Interviewer: What surface of the target does this binder cover?

Designer: The target is a DUF2642 domain-containing protein from Brevibacillus. The binder, a nanobody, lies across several of its strands and reaches a neighbouring loop and helix. All structures and binding effects discussed here are computed predictions, not measurements.

Interviewer: The target sequence is: MSFEDKLRSYLGETVEVITGYQVTTGVLIRVTDSTATILASAAPGYGSDQQVTFQQDRITYVRIV

The starting nanobody is: QVQLVESGGGVVQPGRSLRLSCAASGSTSSIDIMGWYRQAPGKQRELVASIAIEYGVINYADSVKGRFTISRDNSKNTMYLQMNSLKPEDTAVYYCYAIVIEDDDPYTSPVTVYWGQGTQVTVSS

Modelled complex:
């Protein structure tokens, strides 16, 4: 199973995306052949949804929260 | 552009079942992800189940795996949550939601989240 395929299996999940020392948490909403996009809304967030897109080759790992 | 209406909530005894429905209308062919969240009193809203439409990927929270089943009827634009073996811990307002991604550009596409009004589920003797 490729990293891309594993990511697609997490679509709709709340995930942590780890890039080096940084952790970004959000709902995995899109996976392409080279990117992954999460919707990183703060838990008390009001209208400021933060869409964050990562290059897959810069991701250290992803885990479900 | 998308409207969501939940139904099927109620008061039931532990161990019983309920089936929730979420009827979608409007631009429903553009929905990328649908699912259910719930919010118990004094707690944060938590994911229950989701469907990624294009890939048919279904995911469940650990607390409901084996008891809840999400499904869709495309001909009726309706999503269901079959809730079996209900526990008092399942008591919450259940919300259906839909995520629409307007474009294919992974960096600039607008993302919109639609929520239903919520339906109360109470599991109590």
């Amino acid at each position: 199973m490729s990293f891309e395929d594993k990511l697609r299996s997490y679509l709709g999940e709340t995930v942590e995306v780890i890039t080096g020392y940084q952790v970004t948490t959000g709902v995995l909403i899109r996976v392409t052949d080279s990117t992954a996009t999460i919707l990183a809304s703060a838990a008390p967030g009001y209208g400021s949804d933060q869409q964050v897109t990562f290059q897959q080759d810069r991701i250290t790992y992803v885990r479900i929260v | 552009q998308v409207q969501l209406v939940e139904s099927g909530g109620g008061v039931v005894q532990p161990g019983r079942s309920l089936r929730l429905s979420c009827a979608a209308s409007g631009s429903t062919s553009s929905i990328d992800i649908m699912g259910w969240y719930r919010q118990a009193p004094g707690k944060q809203r938590e994911l229950v189940a989701s469907i990624a439409i294009e890939y048919g990927v279904i995911n469940y929270a650990d607390s409901v795996k084996g008891r809840f089943t999400i499904s869709r009827d495309n001909s009726k634009n309706t999503m269901y949550l079959q809730m079996n073996s209900l526990k008092p811990e399942d008591t919450a307002v259940y919300y259906c939601y839909a995520i629409v991604i307007e474009d294919d550009d992974p960096y600039t596409s607008p993302v919109t989240v639609y929520w239903g009004q919520g339906t109360q589920v109470t599991v109590s003797s």

Numbering runs sequentially along each chain, with no antibody scheme. Would the first candidate, with D103T in the binder, hold the target more firmly?

Designer: No, it is predicted to hold less firmly. D103, in the binder's CDR3 loop, makes a backbone hydrogen bond to target R30. The threonine version has no reliable pose, so its contacts are unknown. Threonine branches close to the backbone and may restrict the shape the loop needs. The starting design remains the running best.

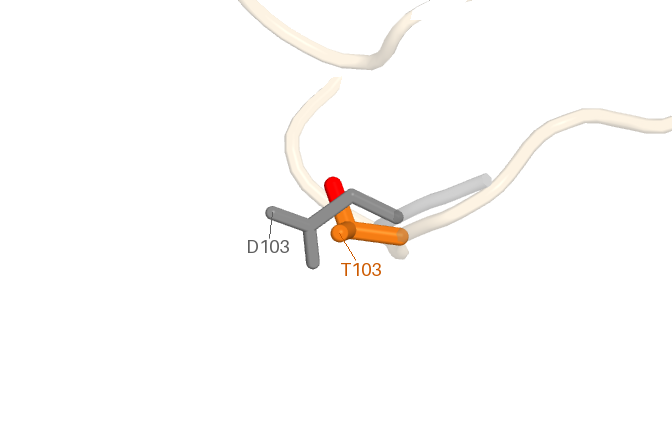
D103T is shown with the old side chain gray and the new one orange, while target residues, blue in other close-ups, are too distant to draw. Only one of the repeated predictions is pictured each time, with dashes for its possible hydrogen bonds; the description keeps to bonds found in a majority of the models.

Interviewer: Does I99L weaken or strengthen the grip?

Designer: It greatly weakens the predicted grip. I99 in CDR3 rests against target I29, and with leucine the binder cannot be placed with confidence. The two side chains are equal in size and both hydrophobic, which suggests that shape matters here.

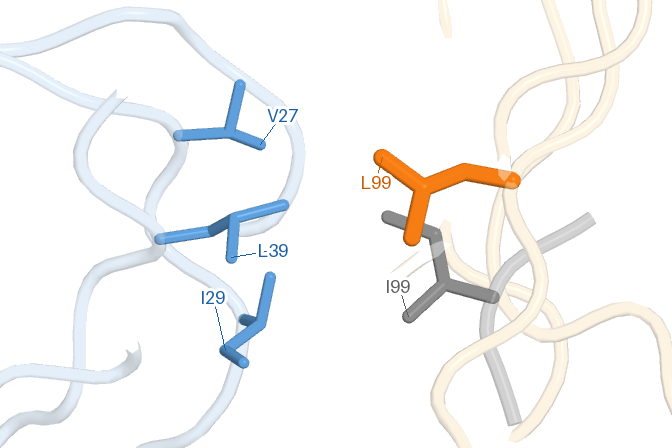
I99L is shown with target V27, I29 and L39.

Interviewer: How does Y97A affect recognition of the target?

Designer: Predicted recognition suffers badly. Y97, at the base of CDR3, only grazes target G12, yet alanine leaves no dependable pose. That light contact does not explain the loss, though the ring may support the binder's own structure.

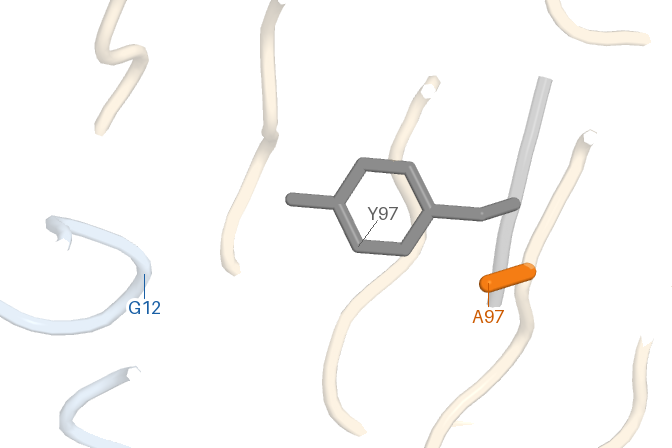
Y97A is shown with target G12.

Interviewer: Would D105E give a firmer hold?

Designer: No, the modelled hold is less firm. D105 in CDR3 just brushes target R30, and the glutamate version's placement is uncertain. Glutamate keeps the charge but adds a carbon, so a negative charge near that arginine seems insufficient by itself.

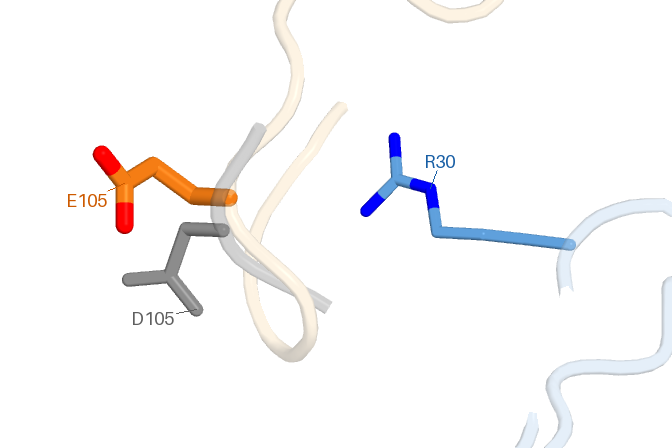
D105E is shown with target R30.

Interviewer: And does D105Q loosen or tighten the grip?

Designer: It loosens the predicted grip. Glutamine is longer than aspartate and neutral, and no trustworthy pose shows what becomes of the light contact with target R30. The extra length it shares with glutamate may suit this loop poorly.

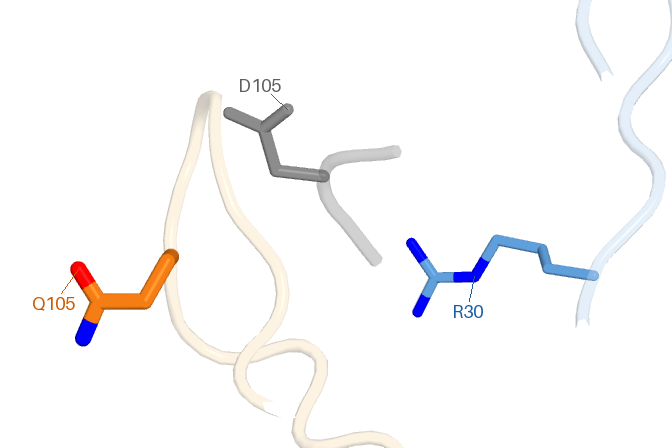
D105Q is laid onto the earlier design's pose, beside target R30.

Interviewer: What does S50E do to recognition?

Designer: Recognition is predicted to fall sharply. The small S50 of CDR2 sits against target G12, while the glutamate version has no settled placement. Glycine offers only backbone to pack against, so a long, charged side chain may lack both room and a compensating charge.

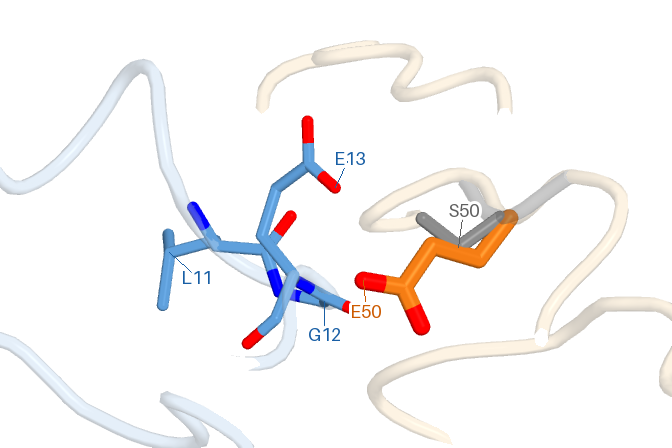
S50E is laid onto the earlier design's pose, with target L11, G12 and E13.

Interviewer: Would I99Y, I101V and P106D together hold the target more firmly?

Designer: No, far less firmly, by prediction. In the running best, I99 meets target I29, I101 meets target I29 and R30, and P106 lies against target T35 with a backbone hydrogen bond to T53. The candidate adds bulk, trims a hydrophobic side chain and trades a rigid ring for a charge, all in CDR3. No convincing pose results, and the blame cannot be divided.

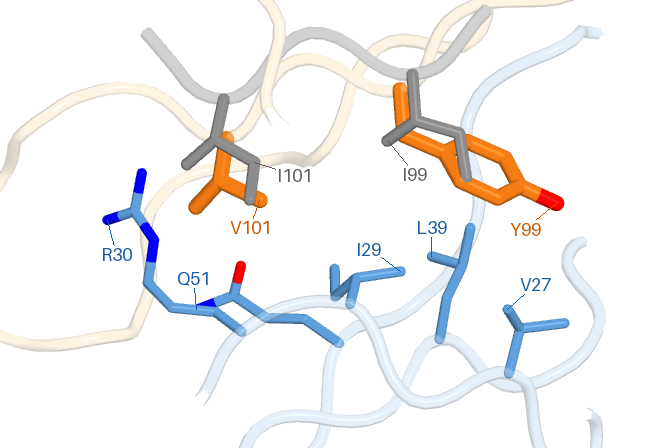
I99Y and I101V are shown with target V27, I29, R30, L39 and Q51.

Interviewer: Does S50N weaken or strengthen the grip?

Designer: It strengthens the predicted grip. Asparagine keeps the packing against target G12 and adds a hydrogen bond to its backbone. A compact, neutral amide plausibly suits exposed backbone where glutamate does not. Elsewhere, binder D32 gains a salt bridge with target R30, while target S9 loses its packing with binder V57 and its backbone hydrogen bond with binder N59. S50N is carried forward in the new running best.

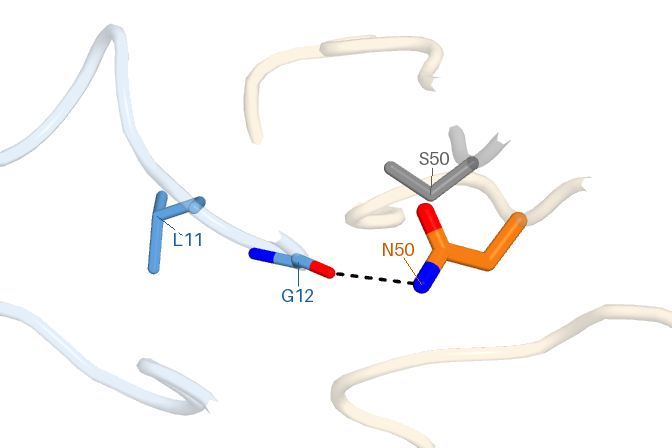
S50N is shown with target L11 and G12.

Interviewer: What effect does adding A52T have on recognition?

Designer: Computed recognition is much poorer. A52 in CDR2 nestles against target L11, and threonine yields no reliable arrangement. I infer that the spot accommodates a methyl group better than a larger, partly polar branch.

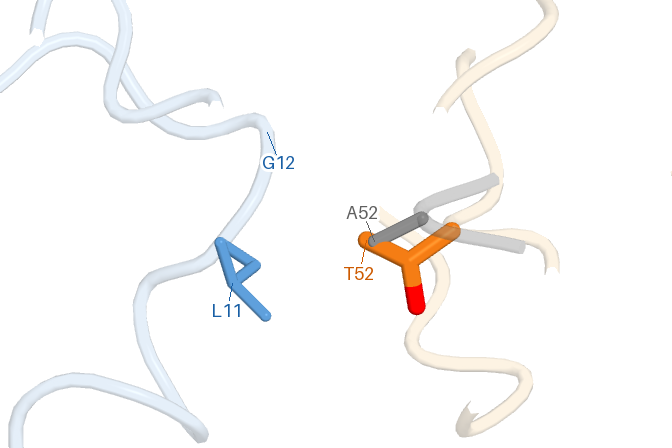
A52T is laid onto the earlier design's pose, with target L11 and G12.

Interviewer: Would combining S29D, S109Q and P110K make the hold firmer?

Designer: Yes, the predicted hold is firmer. In CDR3, S109 makes a backbone hydrogen bond to target Q51. Glutamine keeps it and, with its longer reach, adds hydrogen bonds to target R30, T37, Q51 and T53. Binder position 110 only skims Q51 before and after, and position 29 in CDR1 has no steady contact either way.

Relative to the running best, binder D104 also gains a backbone hydrogen bond to target R30 and P106 gains packing against target T35, while the D32 salt bridge disappears. Q109 looks the likeliest contributor, but no candidate isolates it. All three substitutions join the running best.

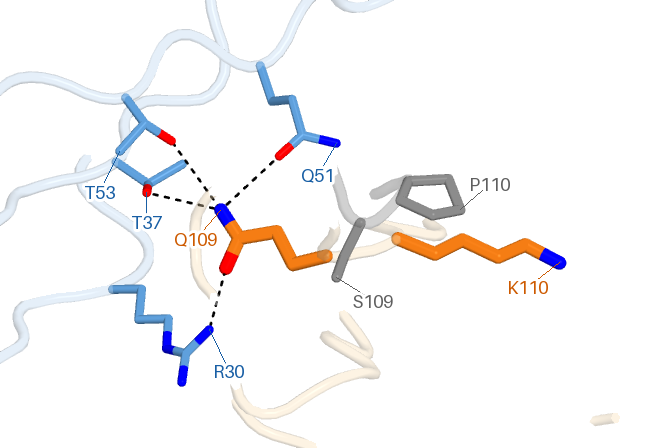
S109Q and P110K are shown with target R30, T37, Q51 and T53.

Interviewer: Does Y107E loosen or tighten the grip?

Designer: It loosens the modelled grip considerably. Y107 in CDR3 lies over target T35 and T53 and hydrogen bonds to Q55. With glutamate the pose is unresolved. Glutamate can accept hydrogen bonds, but probably cannot replace a broad ring covering the threonines.

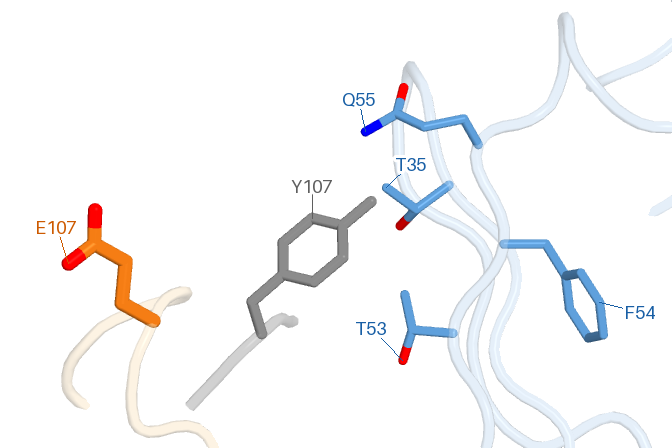
Y107E is laid onto the earlier design's pose, with target T35, T53, F54 and Q55.

Interviewer: How does recognition respond to I99M?

Designer: It suffers greatly in the prediction. I99 touches target I29 only lightly in this running best, yet flexible methionine leaves no credible pose. Taken with leucine and the tyrosine combination, this suggests that isoleucine's compact branching matters, perhaps for supporting CDR3 as much as for direct contact.

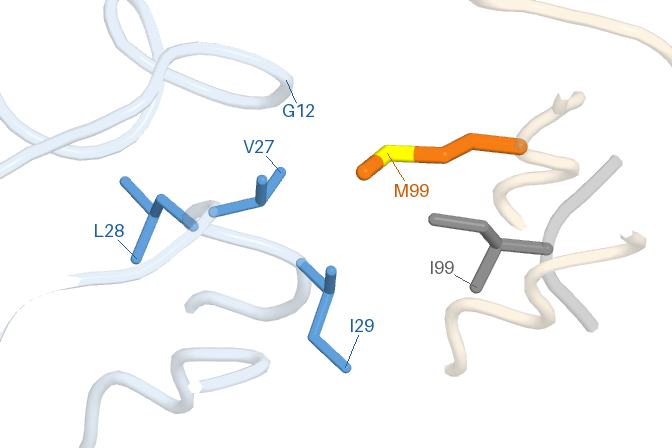
I99M is shown with target G12, V27, L28 and I29.

Interviewer: Would the binder hold on more firmly with P106G?

Designer: No, it is expected to hold far less firmly. P106 supplies packing against target T35 and a backbone hydrogen bond to T53, and the glycine version cannot be positioned reliably. Removing the ring takes away both packing surface and backbone rigidity, and either could matter.

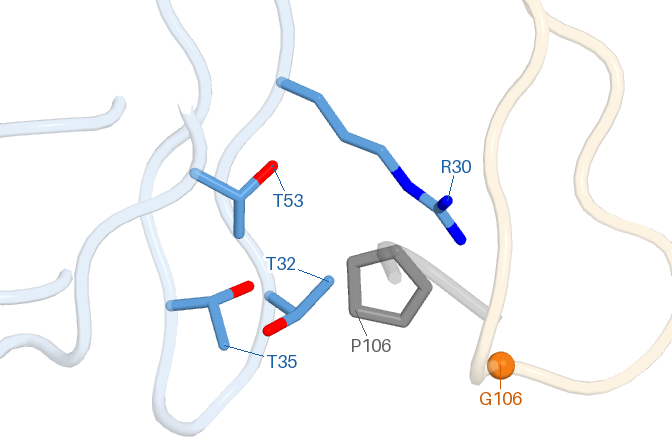
P106G is laid onto the earlier design's pose, with target R30, T32, T35 and T53.

Interviewer: Does D105S weaken or strengthen the grip?

Designer: It greatly weakens the computed grip. Aspartate grazes target R30, whereas serine makes no steady contact. Binder D103 gains a salt bridge with R30, but D103 and D104 both lose their backbone hydrogen bonds to it, and P106 loses its packing against target T35. Since glutamate, glutamine and serine all fare worse, aspartate's particular length and charge may organise the loop for its neighbours.

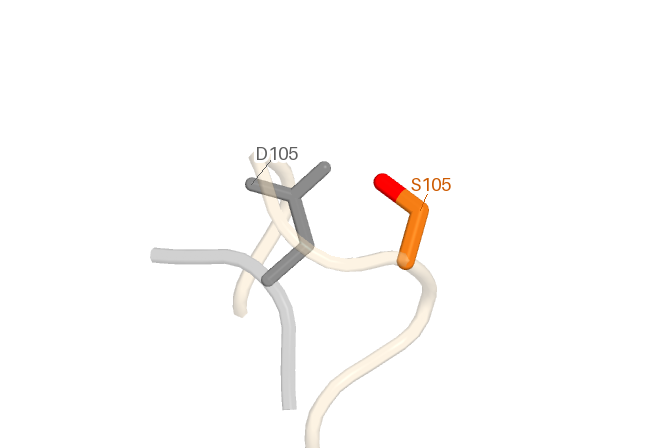
D105S is shown with the old binder laid onto the new pose and no target residue near enough to draw.

Interviewer: What do I33M, E102H and Q109S together do to recognition?

Designer: Predicted recognition drops steeply. In CDR1, methionine keeps I33's contact with target I29 and adds G12. Position 102 in CDR3 has no steady contact in either form. S109 keeps a hydrogen bond to target R30 and the backbone bond to Q51, but loses glutamine's other bonds to T37, Q51 and T53. Binder D104 also loses its backbone bond to R30. This fits a valuable role for Q109, though the other substitutions may share the blame.

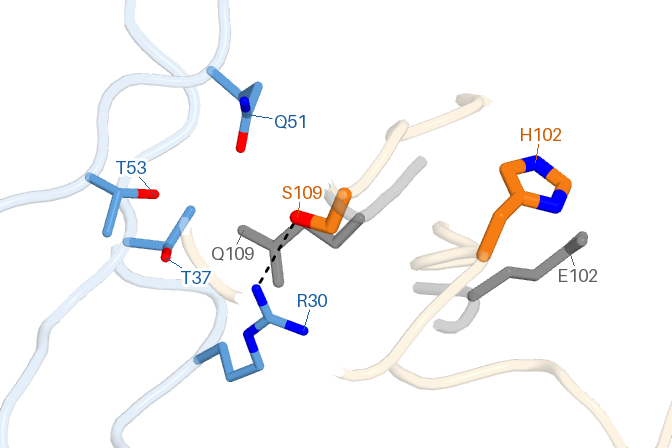
Q109S and E102H are shown with target R30, T37, Q51 and T53.

Interviewer: Would D103G give a firmer hold?

Designer: Yes, the modelled hold is firmer. Glycine keeps the backbone hydrogen bond to target R30, while binder Q109 loses its bond to target T53, so the contacts do not explain the gain. Glycine may let the loop turn more easily, which would also fit the poorer result with branched threonine. D103G enters the running best.

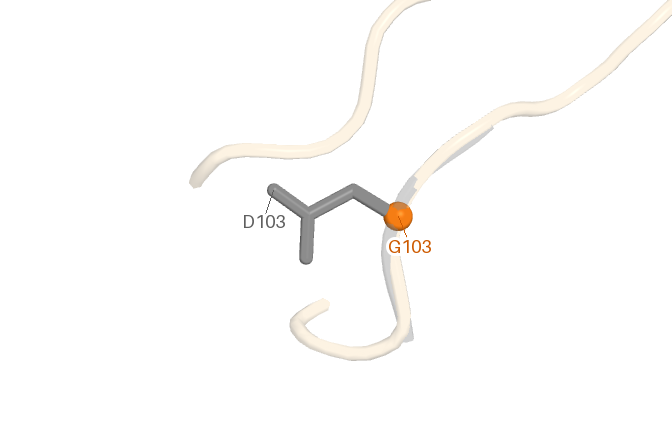
D103G is shown with no target residue near enough to draw.

Interviewer: Does I101Y loosen or tighten the grip?

Designer: It loosens the predicted grip severely. I101 in CDR3 fits against target I29 and R30, and tyrosine leaves the binder's placement in doubt. The ring may be too bulky for that space, and isoleucine stays.

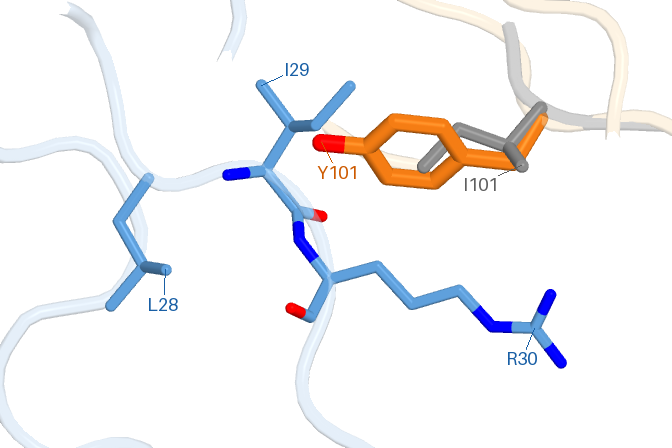
I101Y is laid onto the earlier design's pose, with target L28, I29 and R30.

Interviewer: Which design is best overall?

Designer: The one carrying S29D, S50N, D103G, S109Q and P110K. It is predicted to bind far better than the start, with moderate confidence in its interface.

Its sequence is: QVQLVESGGGVVQPGRSLRLSCAASGSTDSIDIMGWYRQAPGKQRELVANIAIEYGVINYADSVKGRFTISRDNSKNTMYLQMNSLKPEDTAVYYCYAIVIEGDDPYTQKVTVYWGQGTQVTVSS

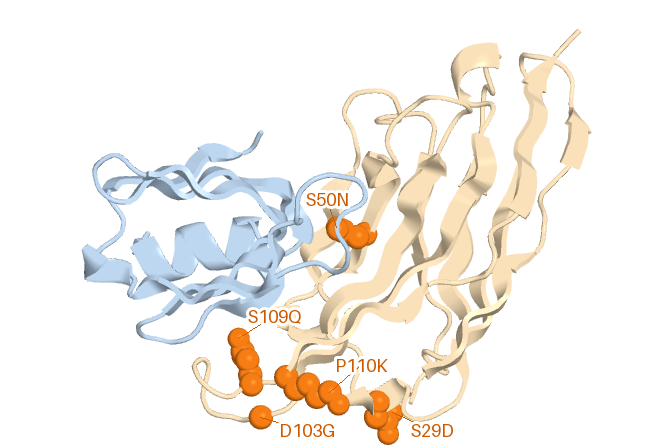
The final complex is shown with the target pale blue, the binder pale orange and the side chains that differ from the start as orange spheres.

Interviewer: What does this target want from a binder?

Designer: The predictions favor closely fitted hydrophobic side chains around target I29, supplied by binder I33, I99, I101 and V111, with isoleucine preferred at 99 and 101. Near target L11 and G12, they favor a small alanine at 52 and a neutral asparagine at 50 that bonds to backbone. Binder Y55 and N59 also contact this region, though neither is varied.

Along the polar strand surface, they favor proline at 106 and tyrosine at 107 against target T35 and T53, and probably glutamine at 109, reaching target R30, T37 and Q51. Beside R30, they favor glycine at 103 and aspartate at 105, apparently to present the loop's backbone for hydrogen bonding.

They disfavor glutamate at binder positions 50 and 107, threonine at 52 and 103, glycine at 106 and a bulky ring at 101. They also warn against treating light contacts as free to change, since Y97 and D105 hardly meet the target, yet every replacement tried there lowers predicted binding.